Reading a minibinder's interface with a Bradyrhizobium glycosyl transferase

The target is a glycosyl transferase from Bradyrhizobium, and the sequence used here may cover just one domain. Its site combines a helical face of aromatic, small and basic residues with a patch of loops and nearby tryptophans.

Target sequence: MGSNLKIVAISLACSARRERASANLESLEIPWTFFDALRVPAKGLPQYDEALAIRFWGRGLSRAEIGCAASHMSVMAQVAASDADNSWTLVIEDDVILDAGFSFRSLPDICKAAEIGYLRLYGRHMAPCKHVVWLDQRELVRFERAPMGTQAYLISGHAARRFIDSVTTIHRPIDWEMDRFWANGLHNYALFPFPCLELTLTSSIAKAAESVREPTAFDRAARFAWKSKEYVLRLSENIRLRQSDKRIRLRLAGASSLSAPMPETIRTIESM

Starting binder sequence: GRKLTKKEKKAKAAFELLEAFMDKMDELMKKQMEEQGVDDPYEVADLDLNPNPEQEAVYIEYLILLAAILA

The two are predicted to dock like this:
């Protein structure tokens, strides 16, 4: 198969987690590299805006939240520079174990056939979702609310470009930004059950207070108005995406790898 | 004070509507936080950005009434 799949693992340069992550990634036999996690946004990419975070997120972001957002934005900028429709990147964090028994190599062709550019492979909880189609023993679902977490996702260069273009400043945690599918072009499709596990890590990235300033009355009013608009936009996009789900179902049903022919007698039952 | 223009009257009504609906949402949020035992900032953000059906109705009613004021 000539798919252009590579894995980028976001990890601090000195992280003790790198040895375990390397062993897991080597077992997959897919080209991979570490991305040295950033502490601050890269030059030329969206910068942190504390005033907007206080106003629209409700508080300033921690150093860890800023670094996580900066790292994912930089990886997505690298992915976007590839521009090739056949270039796919599996982005993970170093606290994830990818299931070596799962064929990650098959995902780019599935996503291309479905005409989706982003596939979530992990979520912190099962938010409300819709079933789209069965893919053997797993299903493609679409989240209608935020499952949260950025630990594992597959993305094309085109989708990464759309996401980067949708973000002007960093002012909320990156997982919440990525889950704003009505605004960023990352329609929240996912593979379930997830083909990876998050490790339970008790060591914390040190969290320092980024700001102690409370939102003003104006900030709270602006946030309420903004949230009401966001709710309507999300509702509208979920309605529109029901048609996209039907098209995806049809595209994937036409692929032989997803629909095995049944014996004739069995097929008369299914055709009803 | 001076007599308000039509535009100023609409702005005042819109602001009063906003304040009333913010107070209603704050009450619902406090109730949900108490019922679920939530006080962690991450979990609070999840509740705040993923409204339940009662909270959704508040947003819908707010937007309908706001549109009527601004018409």
């Amino acid at each position: 198969m000539g798919s252009n799949l590579k894995i980028v693992a976001i990890s601090l340069a000195c992280s003790a987690r790198r040895e375990r992550a390397s062993a897991n990634l080597e077992s997959l036999e897919i080209p991979w590299t570490f991305f040295d996690a950033l502490r601050v946004p890269a030059k030329g990419l969206p910068q942190y805006d504390e005033a907007l975070a206080i106003r629209f997120w409700g508080r300033g972001l921690s150093r860890a939240e800023i670094g996580c957002a900066a790292s994912h934005m930089s990886v997505m900028a690298q992915v976007a520079a590839s521009d090739a429709d056949n270039s796919w990147t599996l982005v993970i964090e170093d606290d994830v174990i990818l299931d070596a028994g799962f064929s990650f190599r098959s995902l780019p062709d599935i996503c291309k056939a479905a005409e989706i550019g982003y596939l979530r492979l992990y979520g912190r909880h099962m938010a409300p979702c819709k079933h789209v189609v069965w893919l053997d023993q797993r299903e493609l679902v679409r989240f209608e609310r935020a499952p949260m977490g950025t630990q594992a996702y597959l993305i094309s260069g085109h989708a990464a470009r759309r996401f980067i273009d949708s973000v002007t400043t960093i002012h909320r945690p990156i997982d919440w930004e990525m889950d704003r599918f009505w605004a960023n072009g990352l329609h929240n499709y996912a593979l379930f059950p997830f083909p990876c596990l998050e490790l339970t890590l008790t060591s914390s990235i040190a969290k320092a207070a980024e700001s102690v300033r409370e939102p003003t009355a104006f900030d709270r009013a602006a946030r309420f108005a903004w949230k009401s608009k966001e709710y309507v936009l999300r509702l509208s996009e979920n309605i529109r995406l029901r048609q996209s789900d039907k098209r995806i179902r049809l595209r994937l049903a036409g692929a032989s790898s997803l629909s095995a022919p049944m014996p004739e007698t069995i097929r008369t039952i299914e055709s009803m | 004070g001076r007599k308000l223009t039509k535009k100023e009257k609409k702005a005042k009504a819109a602001f009063e509507l906003l304040e009333a609906f913010m107070d209603k949402m704050d009450e619902l949020m406090k109730k949900q936080m108490e019922e679920q035992g939530v006080d962690d900032p991450y979990e609070v953000a999840d509740l705040d950005l993923n409204p339940n059906p009662e909270q959704e109705a508040v947003y819908i009613e707010y937007l309908i009434l706001l549109a009527a004021i601004l018409a």

All structures and binding outcomes here are computational estimates, and none has been measured.

The binder has 71 residues in three helices. At the start, helices 1 and 3 lie against the target helix around F224, while helix 2 reaches target W57, M148 and W176. Each variant is made from, and compared with, the best design so far, called the incumbent. Mutations always refer to the binder.

1. Is L18G/Y42F/L49I/L63R a good idea or a bad idea for binding? Prediction: A bad idea; modelled binding drops sharply. No reliable pose emerges, so only the old contacts offer clues. Glycine removes the side chain resting on target A221 and F224, and phenylalanine lacks the hydroxyl that bonds to target D175. Isoleucine changes the shape against target W57 and W176, and arginine brings charge toward target V232. Any of these could contribute, and the start remains the incumbent.

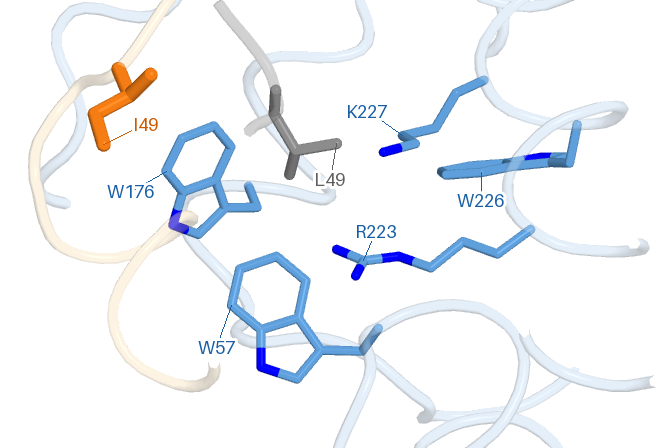
L49I, laid onto the earlier pose near target W57, W176 and K227, with the old side chain gray, the new one orange and target residues blue. Here and below, any dashes link polar atoms that lie close in one sampled model; only those that persist from model to model count as bonds in the text.

2. Does M22A leave affinity intact? Prediction: Computed affinity actually increases. The methionine in helix 1 touches target R220, A221 and F224, whereas alanine touches only F224. Binder L18 now reaches target A225 and binder V58 meets target F224, although contacts with target R234 and V232 are lost. A smaller residue may let the helices settle better around F224. M22A is carried forward.

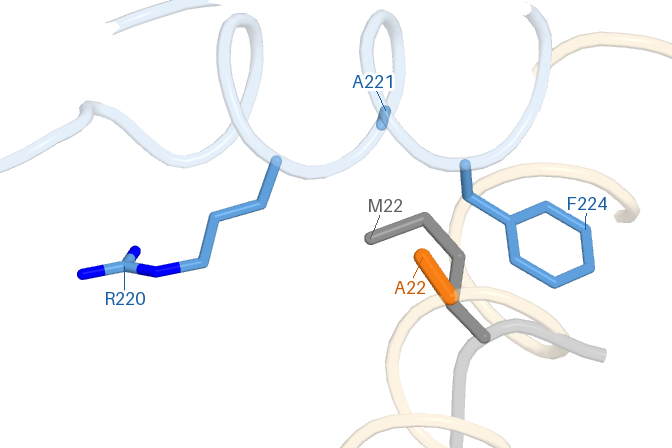
M22A beside target R220, A221 and F224.

3. How would you characterise the impact of M25I on the bound state? Prediction: The modelled complex is destabilised. Both side chains reach target F224 from helix 1, but the incumbent's salt bridge between binder E56 and target R234 disappears. Isoleucine, branched near the backbone, may fit less comfortably than flexible methionine. M25 stays.

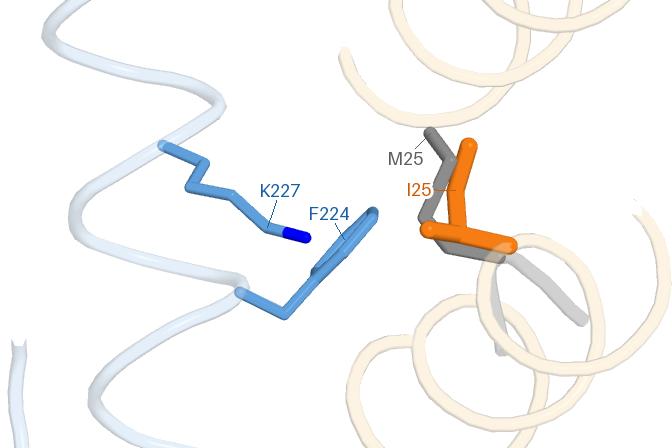
M25I beside target F224 and K227.

4. Before E56Y goes on the order sheet, does it hurt binding? Prediction: Yes, binding is expected to suffer greatly. This helix 3 glutamate pairs with target R145 and R234 and leans on target Y231; tyrosine instead touches target S228. The pose shifts, moving binder L18 from target A221, F224 and A225 to A217 and F218. The negative charge probably helps hold the binder in register, and E56 is retained.

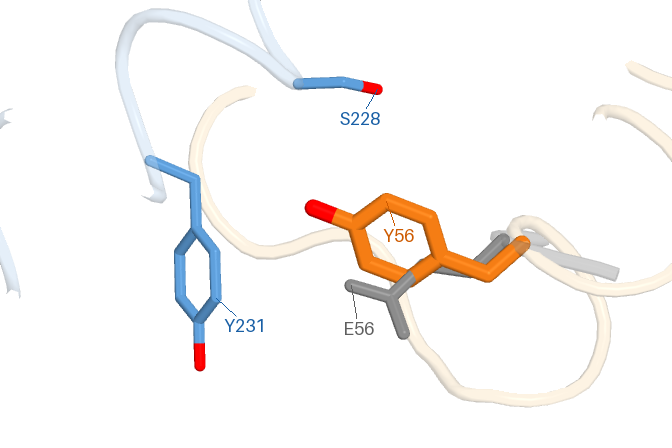
E56Y near target S228 and Y231, with the old binder laid onto the new pose.

5. Could you say whether D48G is likely to hurt the interaction? Prediction: No, it probably stays about the same. In helix 2, aspartate touches target W176 and forms salt bridges with target R223 and K227. Glycine only grazes W176 and K227, but binder L49 gains target W182 and binder P51 gains target Y231. These contacts may compensate, or the bridges may contribute little. The incumbent stands.

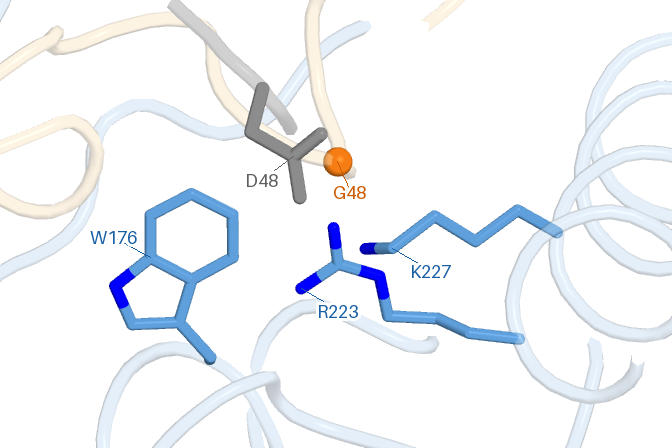
D48G beside target W176, R223 and K227.

6. After Y59Q, how well does this binder bind? Prediction: Probably less well than before. The helix 3 tyrosine spans target F224, K227, S228 and Y231, while glutamine keeps only F224. New contacts from helix 2 to target R59 and P173 apparently cannot replace the ring's broad surface. Binder Y59 stays.

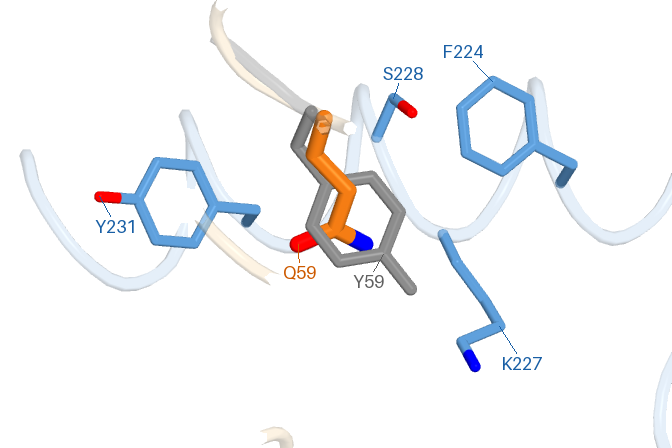
Y59Q beside target F224, K227, S228 and Y231.

7. Is F21T/P41V/D46V/Y62L a good or bad idea for binding? Prediction: A bad idea; computed binding drops. Binder positions 21 and 62 nearly lose touch with target F224, position 41 leaves target A206, and position 46 trades target M148 for H125. Losing two aromatic neighbours of F224 may outweigh helix 1's gains elsewhere, but no mutation is tested alone here. None is kept.

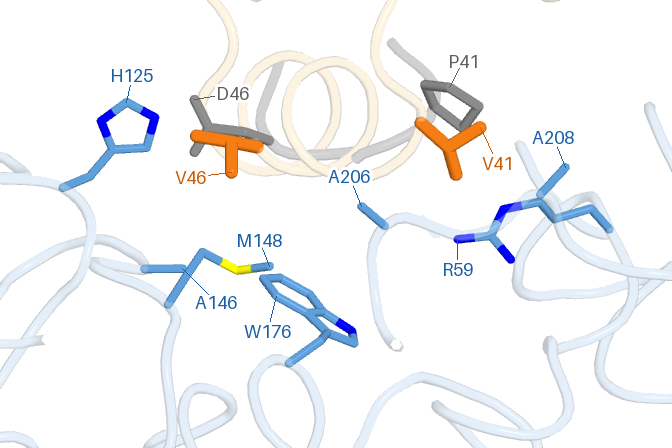
D46V and P41V with target R59, H125, M148, A206 and A208.

8. Does I60Q leave affinity intact? Prediction: Yes, expected affinity is about the same. Glutamine preserves this helix 3 position's contact with target Y231 and adds a hydrogen bond to it, while binder L63 loses target S228. The position seems to tolerate a polar residue without profiting from it. The incumbent is unchanged.

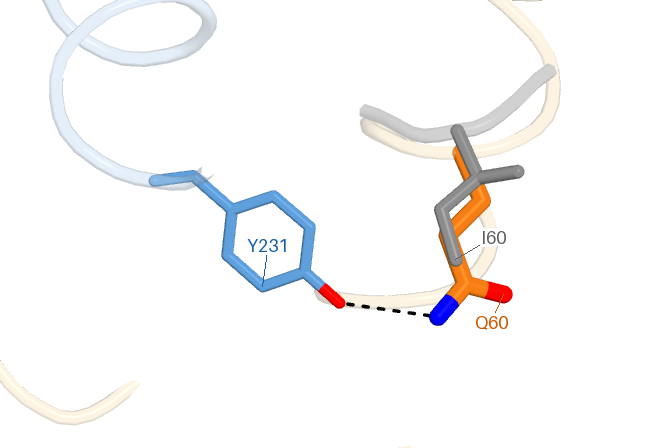
I60Q beside target Y231.

9. What does D46Y do to the bound state? Prediction: The modelled complex is stabilised. Aspartate in helix 2 touches target M148, while tyrosine covers both M148 and H125. Binder D23 also gains a salt bridge with target R220, and binder Y42 a hydrogen bond to the backbone of target G149. The ring plausibly fills this loop patch better than a short, charged side chain. D46Y joins M22A in the incumbent.

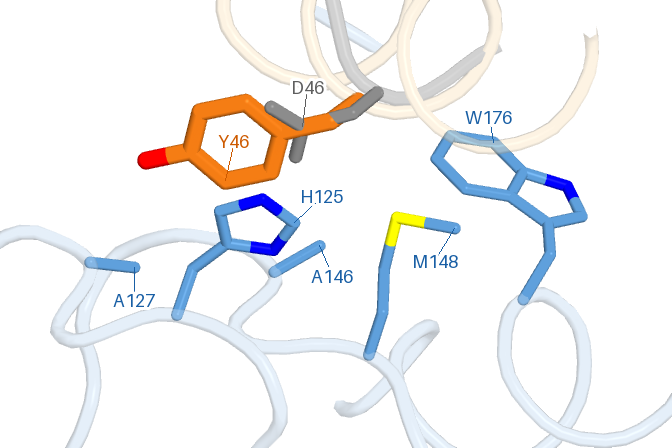
D46Y among target H125, A127, A146, M148 and W176.

10. Before you order D23R/D26L/Y46W/D48E, does it hurt binding? Prediction: Yes, computed binding suffers. Binder positions 23 and 26 in helix 1 both lose salt bridges to target R220. In helix 2, tryptophan keeps target H125 and M148 and bonds to the backbone of target A146, while glutamate pairs with target R223 as well as K227. However, binder Y42 and N50 lose hydrogen bonds. Either set of losses could be responsible, and the incumbent stands.

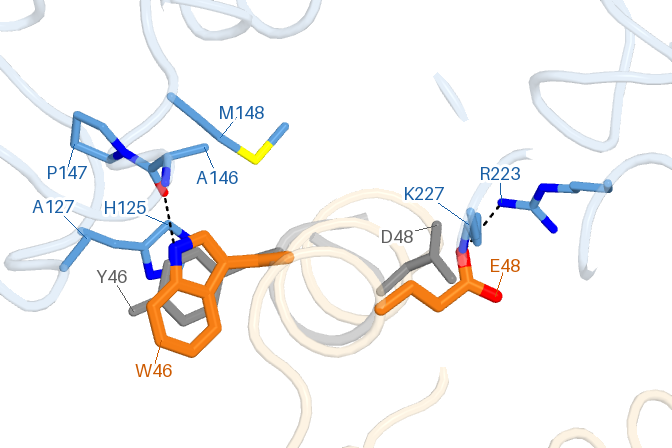
Y46W and D48E with target H125, A146, M148, R223 and K227.

11. Is L18A/E19L/F21K/L49A likely to hurt the interaction? Prediction: No, it should actually help. In helix 1, A18 keeps target A221 but gives up F224 and A225. Binder L19 meets target A217 and R220, where glutamate had no lasting partner, and binder K21 still lies against target F224. In helix 2, A49 keeps only target W176. Binder F15 gains target A217 and A221, and binder A22 gains target R220, suggesting that helix 1 seats better. All four mutations share the credit and are carried forward.

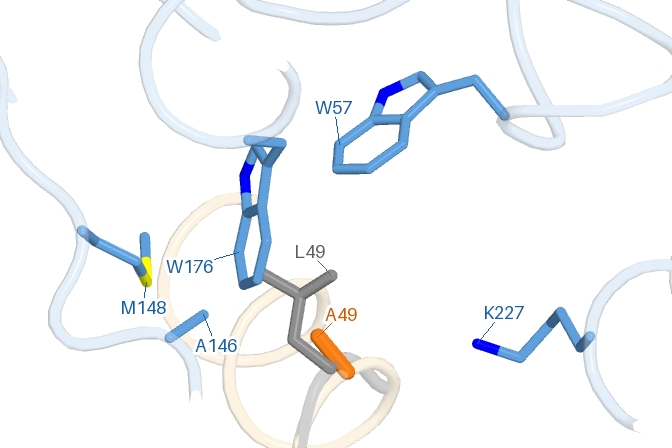
L49A among target W57, A146, M148, W176 and K227.

12. After D40N, how well does the binder bind? Prediction: Probably about as well as before. This loop aspartate only brushes target S203, and asparagine has no persistent partner. Binder Y42 loses its contacts with target R124, M148 and D175, and it is unclear why that costs so little. D40 stays.

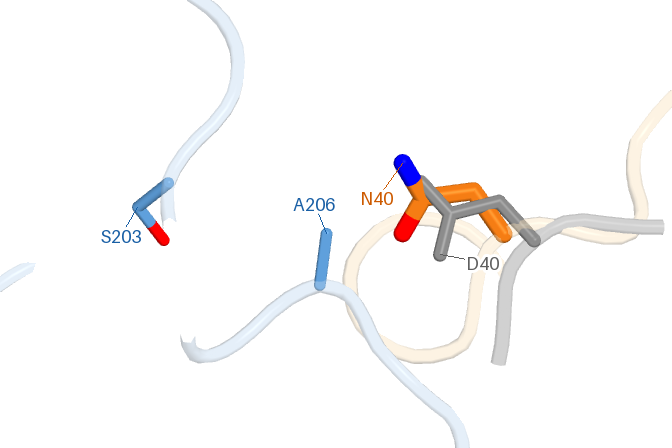
D40N near target S203 and A206.

13. I60L: good idea or bad idea? Prediction: Neither, really; modelled binding holds steady. Leucine rests on target Y231, which the incumbent's isoleucine only skims, while binder Y42 loses target M148. Together with I60Q, this suggests a permissive position. The mutation is not kept.

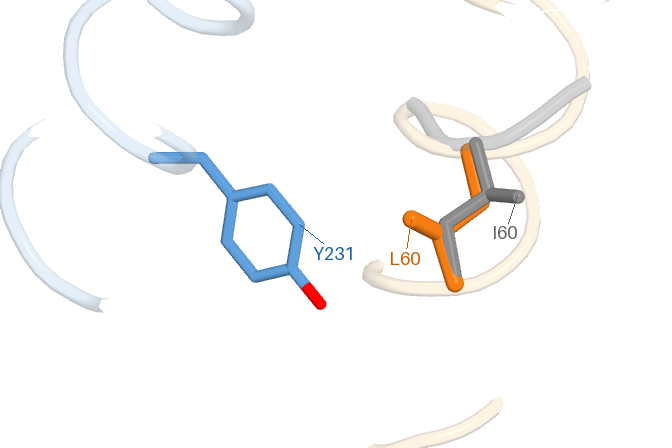
I60L beside target Y231.

14. Does A18L/M25I/A45I/A49L leave affinity intact? Prediction: No, computed affinity falls steeply. In helix 2, I45 adds target M148 to W57, and L49 regains target A146, M148 and R234. In helix 1, I25 keeps target F224, but L18 finds no stable contact. Binder L19 and A22 lose target R220, and binder K21 loses target F224. Added bulk may unseat helix 1, and M25I, unfavorable alone earlier, may contribute. The incumbent stands.

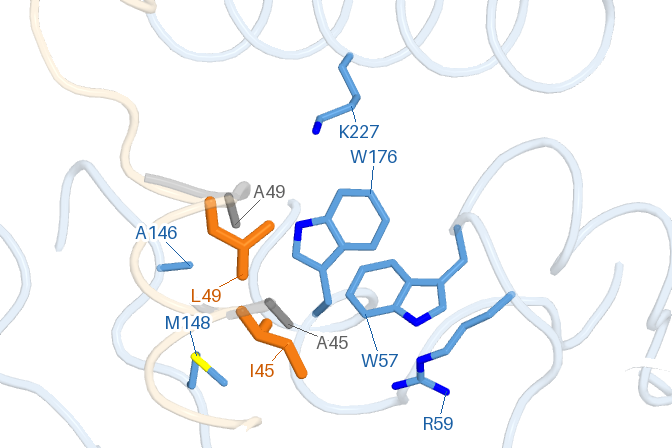
A49L and A45I with target W57, A146, M148 and W176.

15. How would you describe the effect of Q36E/V38I/Q55M/A68E on the bound state? Prediction: Its modelled stability is essentially unaltered. These positions lie in helix 1, the following loop and helix 3. None holds a target contact before or after, which probably explains the indifference. They are not carried forward.

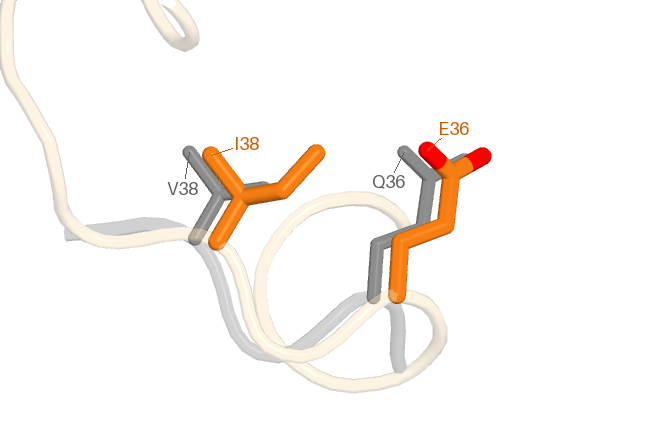
Q36E and V38I, with no target residue close enough to be drawn.

The best design overall carries L18A/E19L/F21K/M22A/D46Y/L49A. It is predicted to bind far better than the start, with a confidently modelled interface.

Final binder sequence: GRKLTKKEKKAKAAFELALAKADKMDELMKKQMEEQGVDDPYEVAYLDANPNPEQEAVYIEYLILLAAILA

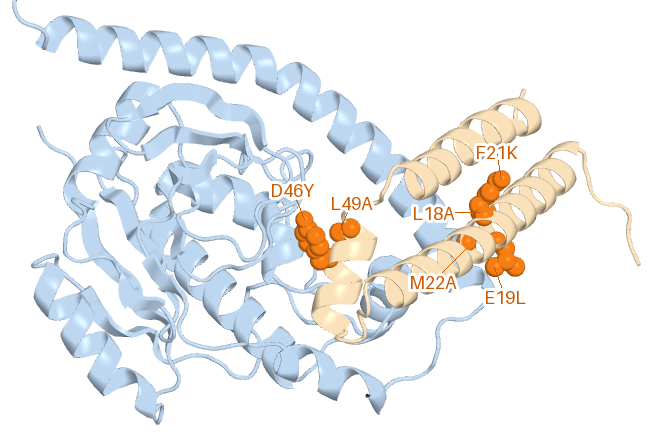
The whole final complex, with the target pale blue, the binder pale orange and side chains that differ from the start as orange spheres.

Against this target, the predictions favor surrounding target F224 with a small residue at binder position 22, methionine at 25 and tyrosine at 59, with binder Y62 alongside. They favor an acid at binder position 56, facing target R145, and tyrosine at 46, against target H125 and M148. Binder A18, L19, K21 and A49 are supported as a set. The acids at binder positions 23 and 26, facing target R220, look worth keeping, though that evidence also comes from combined mutations.

Binder positions 40, 48 and 60 appear more forgiving. The predictions argue against isoleucine at 25, tyrosine in place of the acid at 56 and glutamine in place of the ring at 59, and more tentatively against enlarging 18, 45 and 49 together. They favor side chains that let all three helices sit well, since an extra local contact can come with losses elsewhere.